Binder design against a VRR-NUC domain protein

A tyrosine stands on a strand of the target, a bacterial VRR-NUC domain-containing protein, beside a patch of leucines and phenylalanines bordered by a charged helix.

The target sequence is MAYIRESTIEKHLVAEVKKAGGIAYKFVSPGRRAVPDRLVLLPGGRAVFVECKPPGEKPRPEQLREHERLRALGFTVAVLDSKNIEGICRAYTFTDNHVG

The starting design, a helical minibinder of 74 residues, is QLVSEKQLMLIAAIIFSEYGVKDEDEAVKMMKDNGFSLNGKPMSEKEARRLSEKVLRDVMSMTWDEALEYLKNQ

Structure prediction before any mutation:
Amino acid sequence: MAYIRESTIEKHLVAEVKKAGGIAYKFVSPGRRAVPDRLVLLPGGRAVFVECKPPGEKPRPEQLREHERLRALGFTVAVLDSKNIEGICRAYTFTDNHVG
Amino acid sequence: QLVSEKQLMLIAAIIFSEYGVKDEDEAVKMMKDNGFSLNGKPMSEKEARRLSEKVLRDVMSMTWDEALEYLKNQ
């Protein structure tokens, strides 16, 4: 098992999103247990909800239901259980080497 | 992919709630400063004000379930 806490993964996400020119807003509302941890906004008008988990842990059923509701509205929801943020950074990389 | 106006309204409601934003002028500034795009371009002052007003008036008063249902209907 990797010795990485959820908070370490979330902190890494916040730092890497900032490097990419975005912002990872904390999504903590009173009484809302199943919502994703962060709302990531990236340059170019893209948004990703991110659920952070300790390595190997899966979203709970109530979280999966909320993820599906968000996806049904057209939102992207990512589950992050490692420092590998490739899926989130990939949403941004199309502008890196583009020559129009 | 570009966020729709409805997706953008939900995003704005989350951000306004997180930062305690209740003033229309502050909401407009925040929406423009976060690089939100509508139809693939930055929002004009008029667009940002229109959407901020709707979010503060209509969406911020809703529960999470109500807001998702509201956005699903269009």

The structures and the direction of every binding change are computed, and none has been checked by experiment. Each mutant is compared with the template, the best design so far. Swaps are always in the binder, and the contact partners named are the target's.

The first mutant combines L10->S and I15->V, where helix 1 touches target F75 and Y25 respectively, with M60->G in a loop without lasting contacts. It is predicted to bind much more weakly and cannot be placed reliably. Serine probably covers the F75 ring poorly.

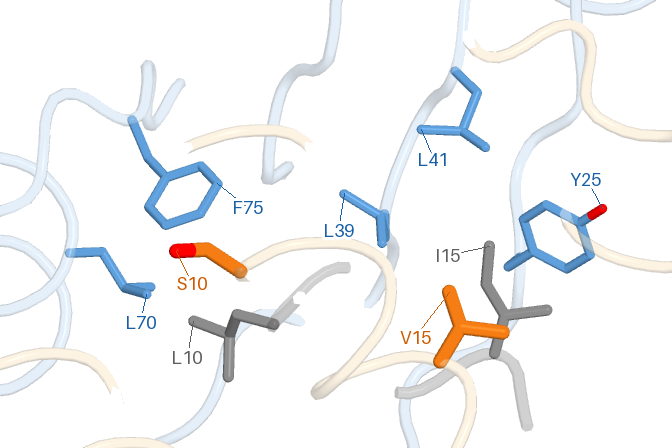
I15->V and L10->S are overlaid on the template pose, with old side chains gray, new ones orange, and target residues including Y25 and F75 blue. Only one of the repeated predictions is pictured each time, with dashes for its possible hydrogen bonds; the text goes by what most predictions agree on, which may be fewer bonds.

Next, I11->W, I14->V and I15->W replace isoleucines that together cover target Y25, F27, L39, L41, F49 and F75. The predicted effect is strongly negative, with no dependable binding mode. The tryptophans may be too bulky to let the helix settle.

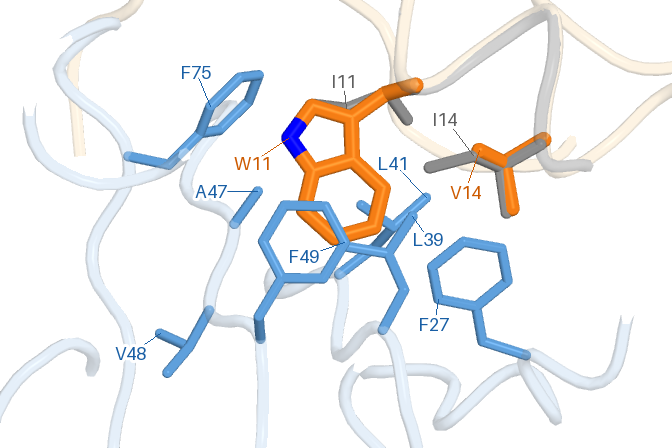
I11->W and I14->V are overlaid near target F27, L39 and F75.

L10->W, E18->D and S37->L alter residues that meet target F75, meet K26 and graze G44 and G45, respectively. Predicted binding is much weaker. The placement is too uncertain to show why, though crowding at position 10 is plausible.

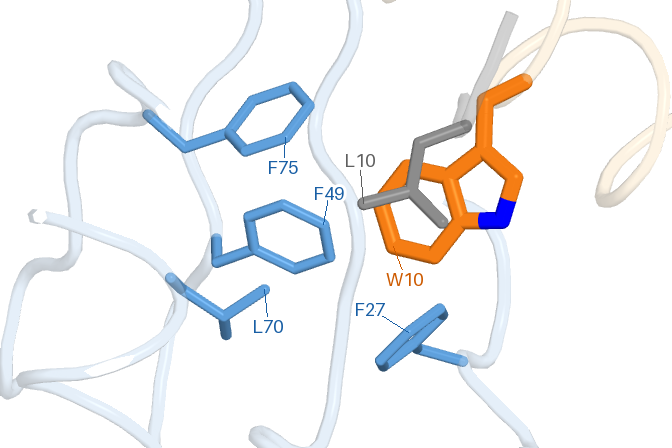
L10->W is shown near target L70 and F75.

I11->V and I14->M, over the hydrophobic patch, come with E18->Q beside target K26 and L68->I beside R69. This mutant is predicted to bind more weakly. Binder Q18 gains a hydrogen bond to the K26 backbone and I68 reaches L73, but V11 loses L41 and M14 loses L39. Thinner coverage of the patch likely outweighs the gains.

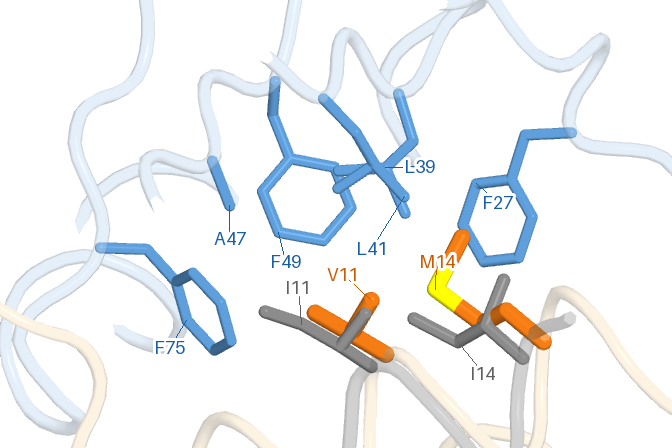
I11->V and I14->M face target F27, L39 and L41.

Q1->L changes a terminus that skims the target, I15->Y a contact with Y25, and W64->K a helix 4 ring that lies against F27, R32, V35 and L70 and hydrogen-bonds to E66. The predicted effect is strongly negative, and the docking becomes uncertain. Lysine presumably cannot replace the broad indole surface.

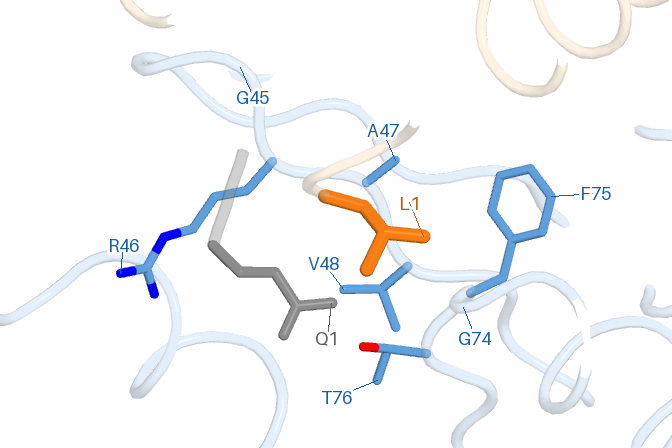
Q1->L is overlaid near target G45, R46 and T76.

W64->Y tries a smaller ring in that site, alongside E18->M by target K26 and N34->I, which replaces a hydrogen-bond partner of Y25. The mutant is predicted to bind far more weakly, without a trustworthy pose. Tyrosine may struggle both to fill the site and to reach E66, although the swaps cannot be separated.

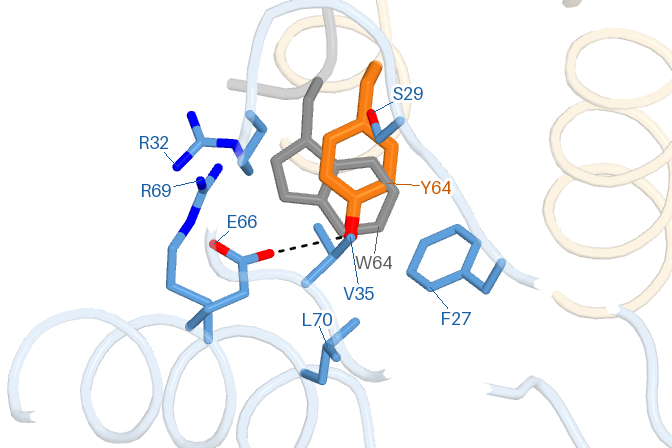
W64->Y appears among target F27, V35 and E66.

W64->L comes with Q7->R, where glutamine hydrogen-bonds to the backbone of target L73 and G74, S37->V near G44, and A48->L outside the contact surface. The predicted effect is large and negative. No clear complex emerges, perhaps because hydrogen bonds from helices 1 and 4 are disturbed together.

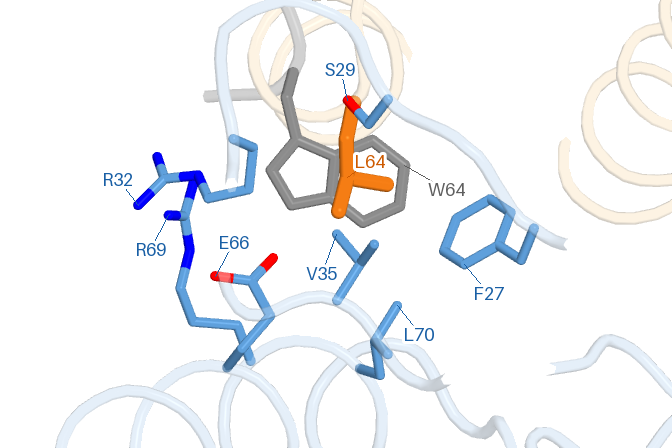
W64->L is drawn with target F27, E66 and L70.

L2->N and S37->V change residues that graze target G44 and G45, while N34->I and F36->K replace partners of Y25 and L41. This mutant is predicted to bind more tightly and becomes the template. Binder K36 makes no lasting contact and I34 only brushes L41, but V37 now rests against I23 and L41. The unchanged binder L38 also meets L41 and forms backbone hydrogen bonds with G44 and G45. Helix 2 seems to seat better as a whole.

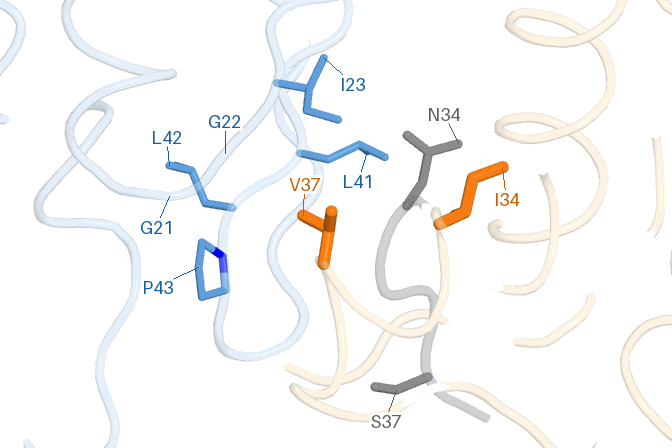
S37->V and N34->I are shown near target I23 and L41, with the old binder overlaid.

Q7->F replaces the glutamine bonded to target L73 and G74, with E18->Y by K26 and L68->M by R69. Predicted binding is much weaker. The binder shifts, F7 only skims G45, M68 disengages, and W64 loses its bond to E66. A phenyl ring cannot supply glutamine's hydrogen bonds, which may contribute.

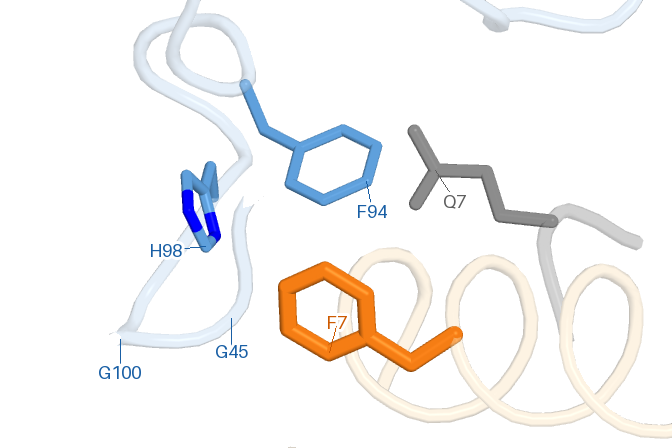
Q7->F is shown near target G45 and F94, with the old binder overlaid.

In helix 4, D65->N replaces an aspartate now paired with target R32 and R69, A67->L a residue without steady contact, and L71->F one that brushes L73. The predicted effect is positive, and all three swaps carry forward. The salt bridges vanish, and the new side chains make at most glancing contact. The pose shifts, however: binder I14 gains F75, I15 gains L39 and E18 gains F27, while Q7 and I11 lose some contacts. The benefit may come from this reseating of helix 1.

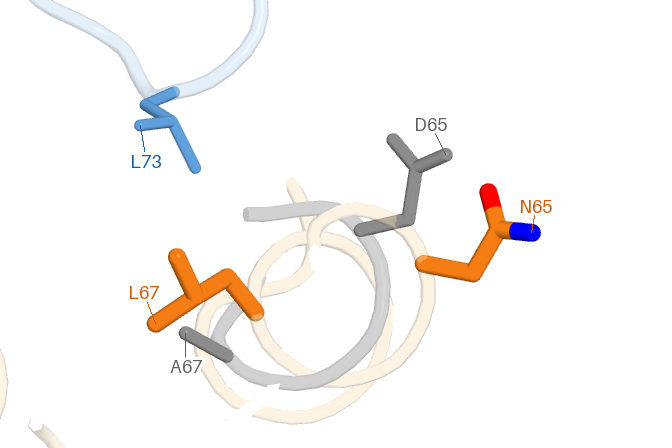
D65->N and A67->L appear with target L73 and the old binder overlaid.

I15->V shortens a side chain touching target Y25 and L39, while V59->T and N65->D change residues without stable partners. The mutant is predicted to bind more tightly and becomes the template. Binder V15 keeps Y25, D65 regains its salt bridge to R69, and W64 recovers F27, V35 and the bond to E66. The restored charge pair plausibly helps position helix 4.

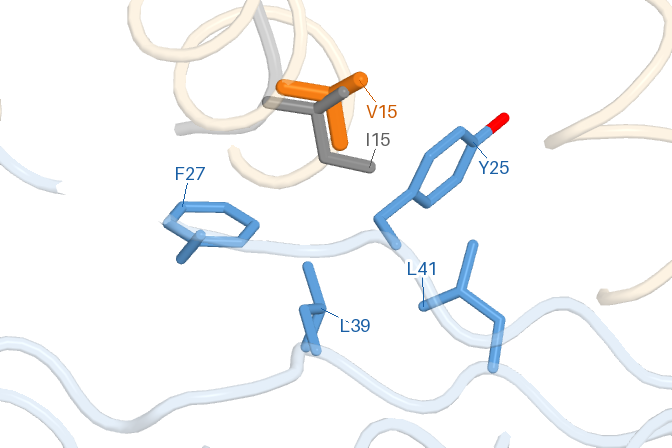
I15->V sits beside target Y25 and L39.

V3->Y by target G45 and L10->W over L73 and F75 are joined by Y19->D, at a contact with Y25 and the K26 backbone, and D65->K opposite R69. The predicted effect is strongly negative. Both new aromatics add contacts, but D19 and K65 disengage and binder W64 loses F27. Uncovering Y25 and setting lysine against arginine probably cost more than the rings return.

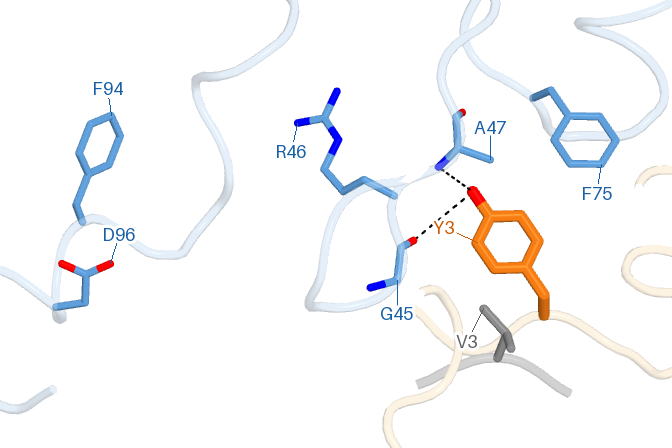
V3->Y is drawn near target G45, A47 and F75.

D33->I changes a residue skimming target I23 and Y25, L38->E the leucine against L41 and G45, and D65->Y the partner of R69. The mutant is predicted to bind far more weakly and has no reliable placement. A carboxylate beside L41 and a lost salt bridge are both plausible causes.

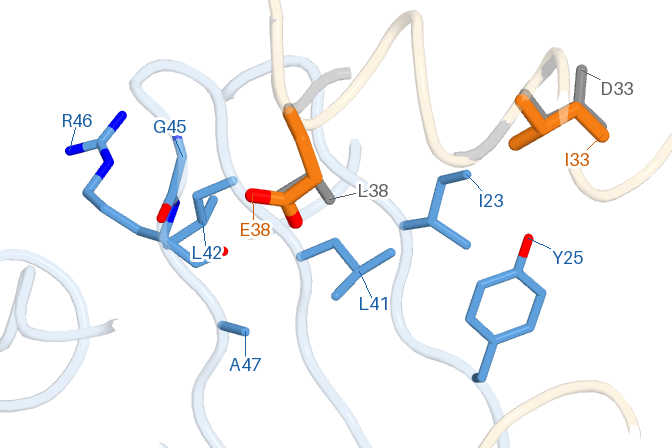
L38->E and D33->I are overlaid near target I23, Y25 and L41.

V3->F by target G45 and F71->L near L73 accompany W64->L in the F27, V35 and E66 site and E18->M, where glutamate now hydrogen-bonds to S29 and the V28 backbone. Predicted binding is much weaker. Binder F3 reaches F94, and M18 and L64 still touch F27, but their hydrogen bonds are gone. Nonpolar contact alone seems insufficient here.

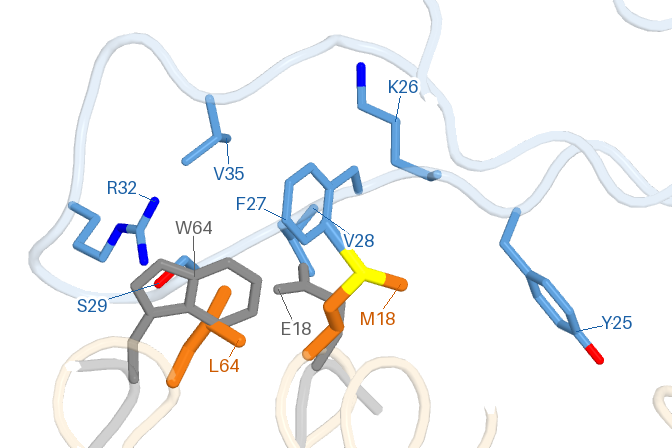
E18->M and W64->L are shown with target F27, V28 and S29.

I11->Y and I14->E replace the cover over target F27, L41, F49 and F75, with F71->D at the rim near L73. The predicted effect is strongly negative. The binder moves, positions 10, 11 and 14 all lose F75, and E14 keeps only F27. Burying a charge among phenylalanines is likely costly.

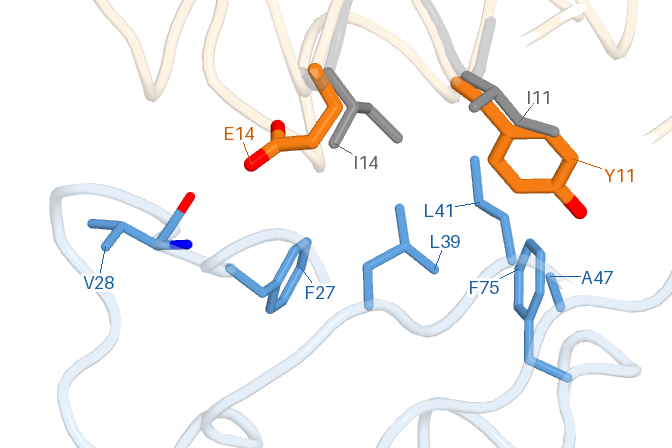
I14->E and I11->Y face target F27, L41 and F75, with the old binder overlaid.

Q7->V, now beside target F94, comes with D33->V near I23, L38->E against L41, and D65->I opposite R69. The mutant is predicted to bind much more weakly, with no settled pose. Again L38->E coincides with losing the salt bridge, so their effects remain entangled.

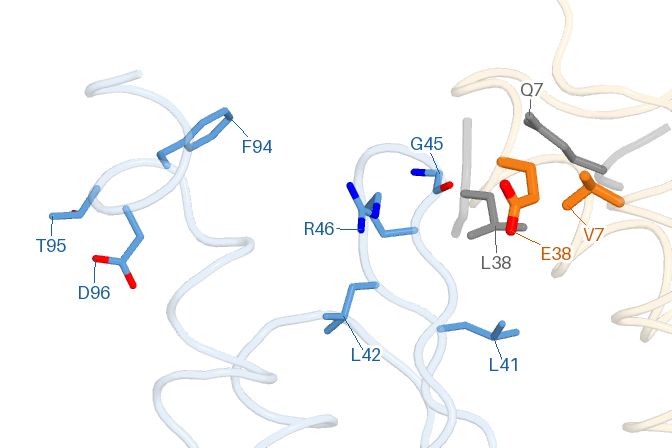
L38->E and Q7->V appear near target L41, G45 and F94.

N2->L by target G44, V15->I on Y25 and I34->S over Y25 and L41 follow. Predicted binding is essentially unchanged, and the template stays. Binder L2 keeps G44, I15 adds L39, and S34 trades packing for a hydrogen bond to Y25. These positions appear to allow some latitude.

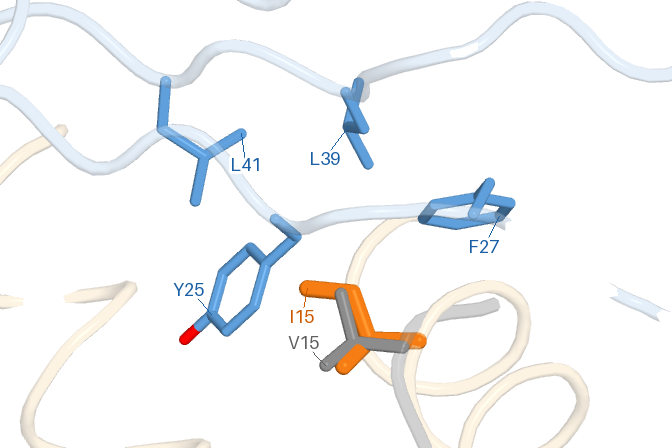
V15->I is drawn beside target Y25 and L39.

I14->H changes the residue among target F27, F49 and F75, V15->G and I34->L alter contacts with Y25, and L38->Y replaces the leucine at L41 and G45. The predicted effect is large and negative. In a shifted pose H14 retains only F27, while G15 and Y38 make no lasting contact. Lost hydrophobic coverage is the likely reason.

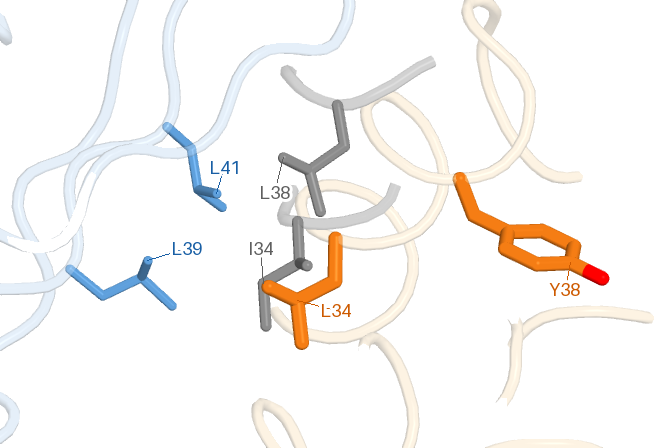
L38->Y and I34->L are shown near target L39 and L41, with the old binder overlaid.

The best design carries L2->N, I15->V, N34->I, F36->K, S37->V, V59->T, A67->L and L71->F, and is predicted to bind much more tightly than the start, through a confidently modelled interface.

Its sequence is QNVSEKQLMLIAAIVFSEYGVKDEDEAVKMMKDIGKVLNGKPMSEKEARRLSEKVLRDTMSMTWDELLEYFKNQ

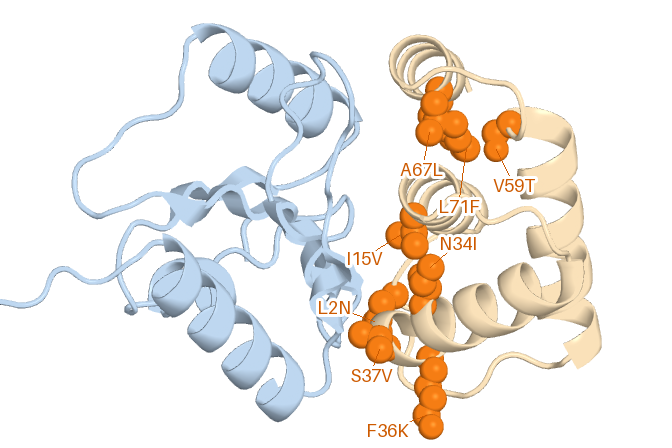
The final complex shows the target in pale blue, the binder in pale orange, and side chains changed from the start as orange spheres.

The predictions favor medium-sized aliphatic side chains at binder positions 10, 11, 14 and 15, covering target Y25, F27, L41, F49 and F75, with valine or isoleucine acceptable at 15. Binder V37 and L38 extend that surface over I23 and L41, and the L38 backbone bonds to G45. Around this core, they favor residues that supply specific polar contacts: E18 to V28 and S29, Y19 against Y25 and bonded to the K26 backbone, W64 against F27 and V35 and bonded to E66, and an acid at 65 facing R69, although one improved template lacked it.

They disfavor designs with bulky rings at 10, 11 or 15, polar or charged residues at 14 or 38, or replacements for E18 or W64. Because every mutant carries several swaps, each of these preferences is an inference.